A binder for this site has to satisfy two kinds of chemistry at once. The surface is mostly helical, with short stretches of loop, and it mixes nonpolar side chains with arginines, glutamates and glutamines. Covering the greasy parts is favorable, but any polar group that loses its water in the process needs a new partner.

The target was a phenylalanine--tRNA ligase beta subunit-related protein from Archangiaceae, possibly a single domain of it, and the binder was a 119-residue nanobody. All structures and outcomes described here were computed from models of the interface, and none was measured.

Target sequence: MQKLIVHKTAYELGIKNPVACILDGVLVREGRQEALDEPVARVVEMIQAGLPQQRPETAGFADLFEALGYSQQLPAGQRLVEGITRKGFPRYNNVVDAGNVVSAMYCSGLGLHDASGLRDDLVVGRATGEEEIIPLFKNKPQRLGAGDLLYASGGRPLAWLGRRDVDAHDFRIVNDTRSLLCIALGNARTGRDFNQEICEHFIRLIRLTCPDVTVRFLETEVPSKNTQGE

Starting nanobody: QVQLQESGGGLVQAGGSLRLSCAASGIIVSEVGIAWYRQTPGKQRERIAIIAVGGQIKYVDSVKGRFTISRDDAKNTMYLQMNSLIPEDTAVYYCNLLELAGGDIRHFWGRGTQVTVSS

The two are predicted to dock like this:
């Protein structure tokens, strides 16, 4: 996996500046990791001050779901912030907790996937309606709605944004995970610098428990010709 | 430059009331988190009241029902109304603004105002 390819139909939705990286040498550590206590406390402080929801980029996720035909859907970052407000910050493991800190801090969903079985380039596009995904923690395939947003490797969907906001069960983070795909899709209001900062912040948090991880960013490739961003 | 100036502190008898004010310049109080902190000697500064940017208000249990945080957007000023004061409320009170700075949170602090509650 070397490139993050943005298909023309996703580009037209405003997915113009997605950023993805691979983290190698990750060790998953179950339970609350004390190294993340300060980052967790900081993001809880931000949420209590109402700061993540005031980011101008946040409105772009509502616009994206409206363009997909799901205007009643609450974007994943905003849903996470609301959940933390009501129930506190949940502690699962070093990887998921770091992802939730970043997702809440930027009020933006972050894709995290086990990368060990991924060989082909990552493609962001819109579903034909023939694609299937087994949702996280489920055992039955679900068909994607035609026009829904997804990203896939080798024709295997990793995430589905549409009627549902779903990660693929087959690429879930497990205790044996050693390699991560981290992706910030963004929206029409997110510049490359915003999406880059999300991934870089996640890397900094992962290094608190995995100091020797190596990181490589995928080369983002956008549509050529008249649809390339200028 | 962000500048915060507290006023309204002083000496009061137990059971009395005080109103603290904090005038802000260089930042708009309606666009940031606003909070009051207090600090007693030898202890860490604690947040006792906050208005989130979206308007949600929270208090620590020790002041809930007795203290009221508010703001006046036209004057760019925040307030703390303190009723039913007890000697344990004796502290230096700080106004605080909370904003995003990239991927981090930034605090702006006032100089503090002393509140002393006599028995």

Residues are numbered sequentially along each chain, without an antibody numbering scheme. In the starting model, the binder's Ile50, Ala52 and Val53 in CDR2 and Leu98 in CDR3 gathered around the target's Ala49, while framework Arg47 hydrogen-bonded to the target's Gln48. The rest of CDR3 reached the target's Arg42, Glu45, Met46, Leu51 and Arg55. Each step made one mutation in the template, meaning the best design up to that point, and was judged against it.

## Step 1: Gly103Glu

The prediction was that Gly103Glu left binding essentially unchanged. The CDR3 glycine had only grazed the target's Met46, Arg55, Met105, Tyr106 and His201. Glutamate reached further, lying against His201, hydrogen-bonding to it and forming a salt bridge with the target's Arg204. It also brought its negative charge close to the target's Glu197, and that repulsion may have cancelled the gains. The template kept its glycine.

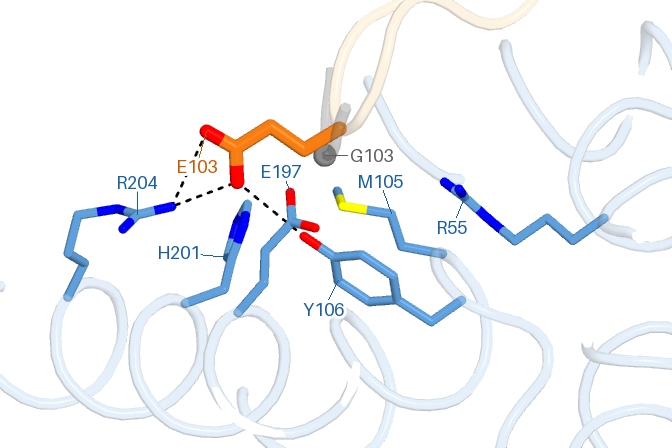
Gly103Glu near the target's Arg55, Met105, Tyr106, Glu197, His201 and Arg204, with the old side chain in gray, the new one in orange and target residues in blue. Here and below, any dashes link polar atoms that lie close in one sampled model; a bond that most other predictions lack is treated as absent in the text.

## Step 2: Gly33Val

The Gly33Val variant was expected to bind far less avidly than the template. Gly33, in CDR1, had sat just within reach of the target's Ala49, and with valine there the complex could not be modelled reliably. A light contact at a glycine need not mean spare room: a branched side chain probably crowded the target or neighboring binder residues. The mutation was dropped.

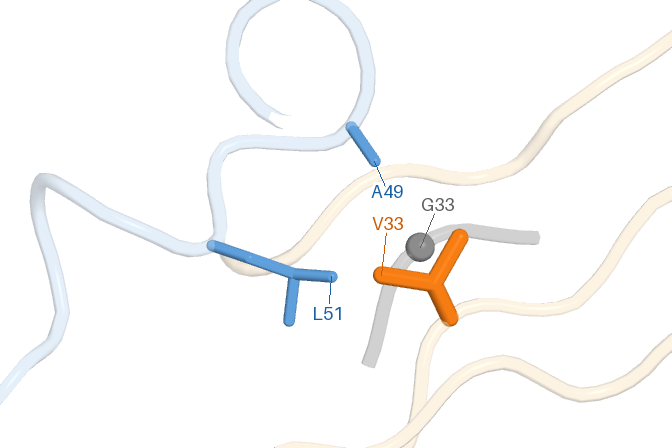
Gly33Val beside the target's Ala49 and Leu51.

## Step 3: Leu98Met

Against the template, Leu98Met won on predicted affinity. Both the old and the new CDR3 side chain rested on the target's Ala49, so the contacts alone did not explain the gain. Methionine is similarly nonpolar but unbranched and more flexible, and it may have fitted more closely around the alanine's methyl group. This variant became the template.

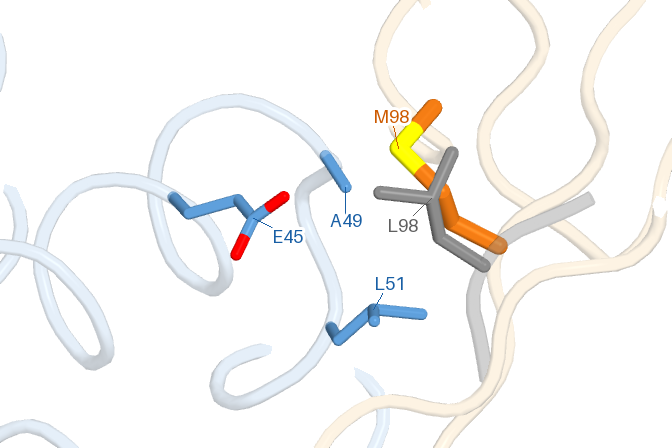
Leu98Met with the target's Glu45, Ala49 and Leu51.

## Step 4: Gly102Leu

Gly102Leu appeared, in the prediction, to make little difference to binding. The CDR3 glycine had hydrogen-bonded through its backbone to the target's Arg55. Leucine preserved that bond and added contact with the target's Tyr106 and Glu197, while the binder's Arg47 settled against Gln48. Perhaps covering part of a charged glutamate with a nonpolar group cost as much as touching the tyrosine gained. Gly102 stayed.

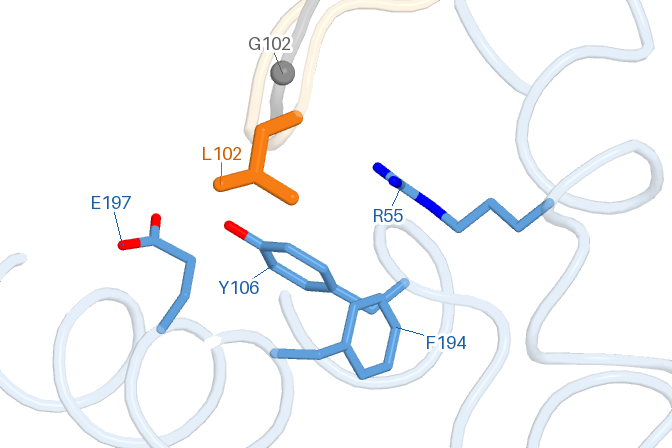
Gly102Leu with the target's Arg55, Tyr106, Phe194 and Glu197.

## Step 5: Ile50Val

The Ile50Val variant was predicted to bind much more weakly than the template. Isoleucine in CDR2 had pressed against the target's Ala49, whereas valine lost that contact and only brushed Gln48. The two side chains differ by a single carbon, but an alanine protrudes so little that the binder presumably needed the full length to reach it. The template was unchanged.

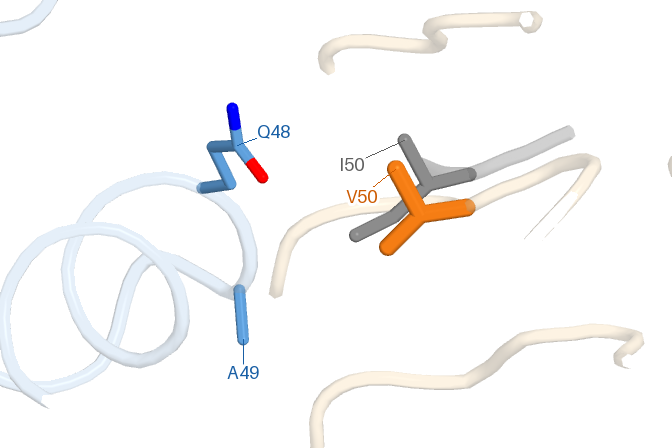
Ile50Val next to the target's Gln48 and Ala49.

## Step 6: Ile50His

Compared with the template, Ile50His lost heavily on computed affinity. Histidine also gave up the contact with the target's Ala49 and merely skimmed Gln48. A new contact between the binder's Leu100 and the target's Met46 did not make up for it. A flat, polar ring was probably a poor substitute for an aliphatic chain against a methyl group, and Ile50 was retained.

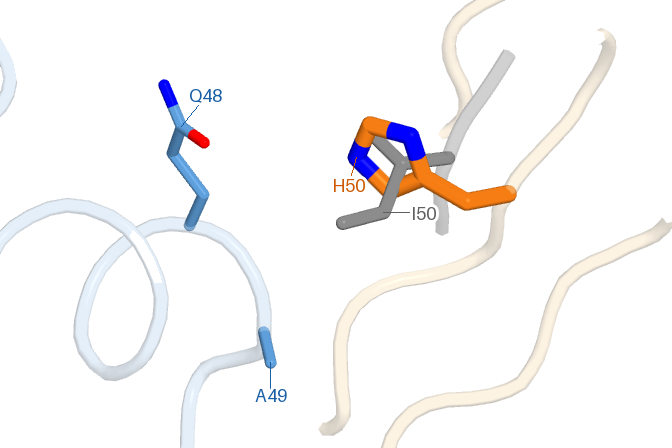
Ile50His beside the target's Gln48 and Ala49.

## Step 7: Ile50Ser

The models suggested that Ile50Ser weakened binding greatly. Where isoleucine had covered the target's Ala49, the serine variant yielded no trustworthy arrangement of the two proteins, so its contacts could not be read. Being both short and polar, serine plausibly combined the shortcomings of valine and histidine. It was not carried forward.

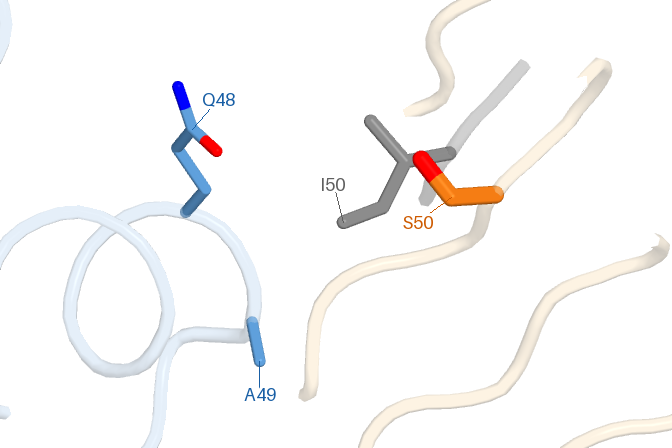
Ile50Ser with the target's Gln48 and Ala49.

## Step 8: Asp104Ile

The Asp104Ile variant was likely, by the computation, to bind far less tightly than the template. Asp104 in CDR3 had lain against the target's Arg42 and formed a salt bridge with it. Isoleucine offers neither a charge nor a hydrogen-bond acceptor to an arginine, and the variant's position on the target became uncertain. The ion pair may have helped to anchor the loop, and the aspartate stayed.

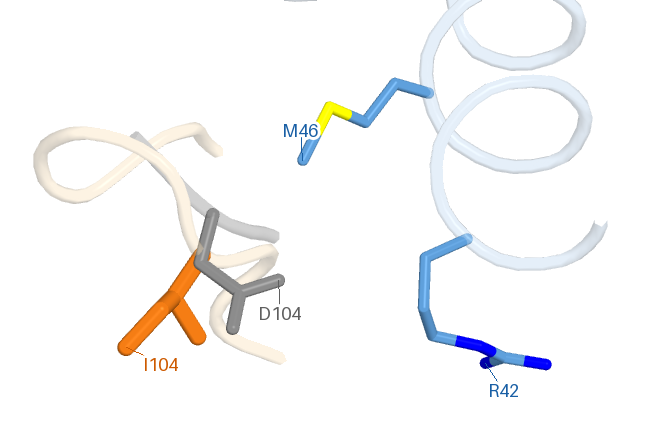
Asp104Ile near the target's Arg42 and Met46.

## Step 9: His107Asn

Set against the template, His107Asn fell far behind in predicted affinity. The CDR3 histidine had hydrogen-bonded to the target's Glu45. Asparagine made only glancing contact with that residue, and the nanobody shifted on the target. Asparagine can donate hydrogen bonds too, but it is shorter and probably could not place its donor where the carboxylate needed it. The mutation was discarded.

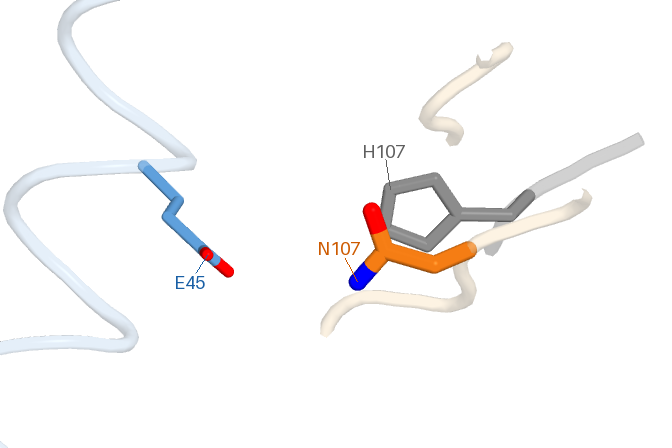
His107Asn opposite the target's Glu45.

## Step 10: Arg106Asn

Arg106Asn was predicted to leave binding about where it was. Neither side chain at this CDR3 position made a persistent contact with the target. Although its neighbors Ile105 and His107 both engaged the site, this residue presumably faced solvent, where removing a positive charge mattered little. The template kept Arg106.

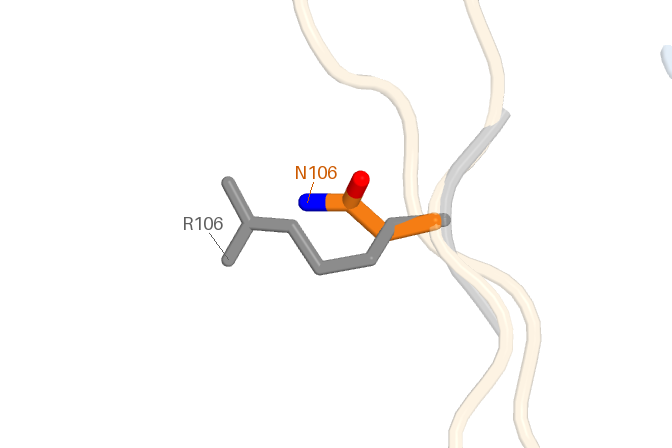
Gly-free numbering aside, Arg106Asn is shown with no target residue close enough to be drawn.

## Step 11: Gly33Leu

The Gly33Leu variant was expected to hold the target far more weakly than the template did. The CDR1 glycine had lightly touched the target's Ala49 and Leu51, and with leucine no dependable complex emerged. Leucine branches further from the backbone than valine, yet both fared badly, which suggested that bulk itself was the difficulty. Gly33 remained.

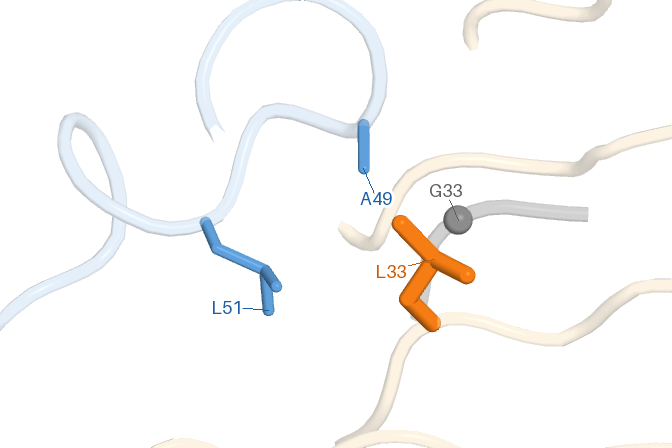
Gly33Leu near the target's Ala49 and Leu51.

## Step 12: Gly103Pro

Measured against the template only in the model, Gly103Pro came out ahead on predicted affinity. In place of glycine's faint contacts, proline rested its ring on the target's Tyr106 and made a backbone hydrogen bond to Arg55. Elsewhere, the binder's Glu31 in CDR1 gained a backbone hydrogen bond to the target's Gln54, and Arg47 drew against Gln48.

Proline restricts the backbone and may have held CDR3 in a shape suited to the site. Unlike the glutamate of step 1, it also added contact without putting a negative charge near the target's Glu197. The template now carried Leu98Met + Gly103Pro.

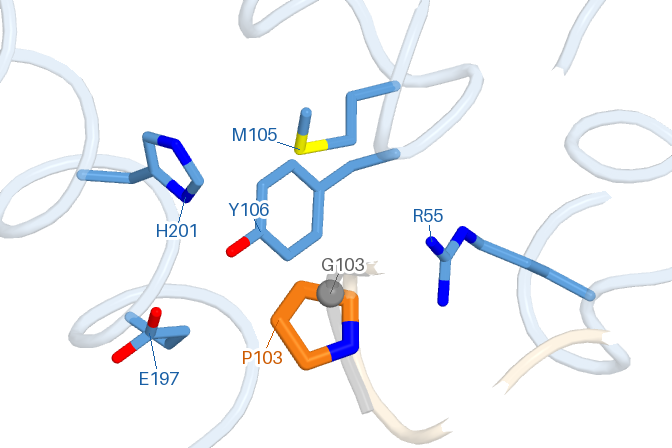
Gly103Pro with the target's Arg55, Met105, Tyr106, Glu197 and His201.

## Step 13: Ile105Leu

The computation indicated that Ile105Leu weakened binding. Isoleucine in CDR3 had nestled among the target's Arg42, Glu45, Met46 and Leu51, and leucine kept all of these except Leu51. The backbone hydrogen bonds from the binder's Glu31 to Gln54 and from Pro103 to Arg55 also disappeared, as did the salt bridge between Asp104 and Arg42. Moving a methyl branch apparently changed how the loop was seated, with effects well beyond the mutated residue. Ile105 was kept.

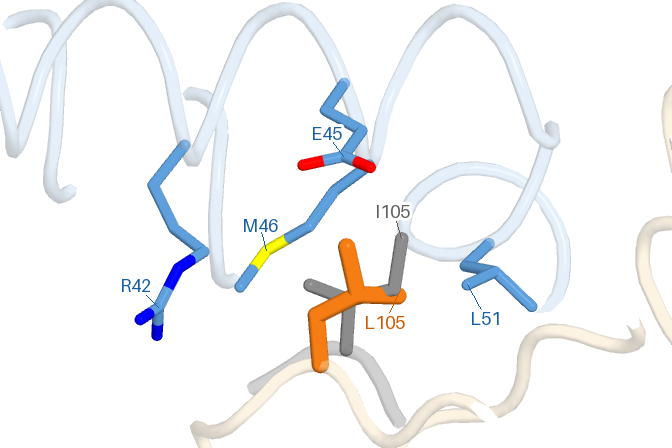
Ile105Leu among the target's Arg42, Glu45, Met46 and Leu51.

## Step 14: Asp104Trp

The Asp104Trp variant was predicted to bind less avidly than the template. Tryptophan gave up the salt bridge to the target's Arg42 and spread across Pro39, Arg42, Met46, Met105 and His201. That broad contact may explain why the loss was milder than with isoleucine, although the templates differed. Neither uncharged replacement matched aspartate, which pointed to the value of the ion pair, and Asp104 stayed.

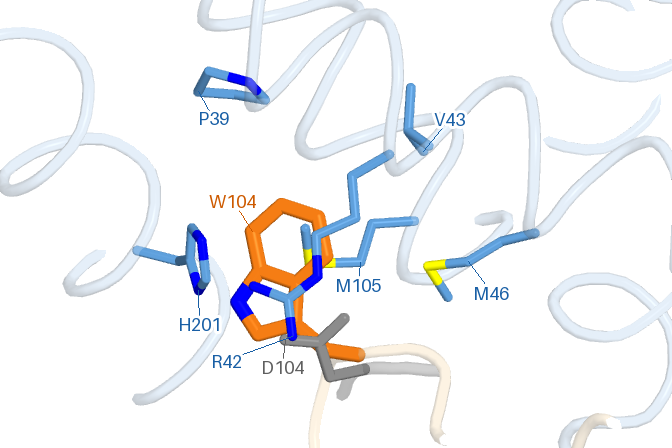
Asp104Trp with the target's Pro39, Arg42, Val43, Met46, Met105 and His201.

## Step 15: Ile50Phe

Against the template, Ile50Phe lost by a wide margin on predicted affinity. Isoleucine had been lying against the target's Gln48 and Ala49, and the phenylalanine variant could not be placed on the target with any certainty. Its ring was probably too bulky. With smaller, polar and larger residues all faring badly, the position seemed to require both isoleucine's shape and its nonpolar character. The mutation was not adopted.

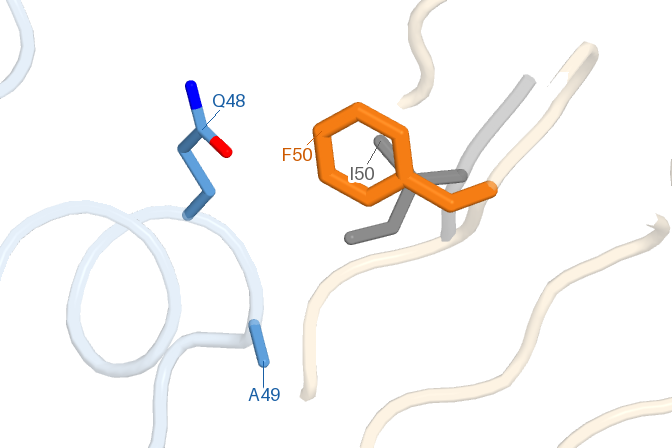
Ile50Phe against the target's Gln48 and Ala49.

## What the target asked of a binder

The best design was Leu98Met + Gly103Pro. It was predicted to bind far better than the starting nanobody, although its modelled interface was only moderately confident.

Final nanobody: QVQLQESGGGLVQAGGSLRLSCAASGIIVSEVGIAWYRQTPGKQRERIAIIAVGGQIKYVDSVKGRFTISRDDAKNTMYLQMNSLIPEDTAVYYCNLMELAGPDIRHFWGRGTQVTVSS

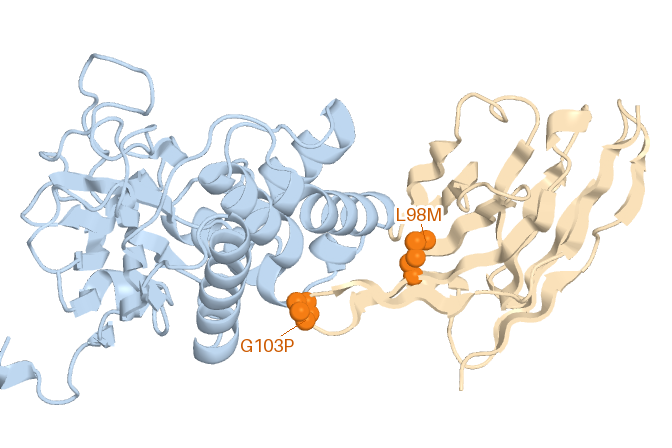
The whole final complex, with the target in pale blue, the binder in pale orange and the side chains that differ from the start as orange spheres.

The predictions favored a close, nonpolar fit around the target's Ala49, with isoleucine at binder position 50, methionine at 98 and glycine at 33, where space seemed scarce. The binder's Ala52 and Val53 completed this patch, with Arg47 and Leu100 on its flanks, though none of these was varied. In CDR3, the models preferred isoleucine at 105 to reach the target's Leu51, and proline at 103 against Tyr106.

The target's charged residues were best served by well-placed partners: aspartate at binder position 104 for Arg42, histidine at 107 for Glu45, and the backbone at 102 and 103 for Arg55. Positions 102 and 106 each tolerated the replacement tried, without benefit. The predictions argued against adding bulk at 33, altering the isoleucines at 50 and 105, shortening the donor at 107 or trading the salt bridge for hydrophobic contact, and they showed no net gain from placing an acid beside the target's Glu197.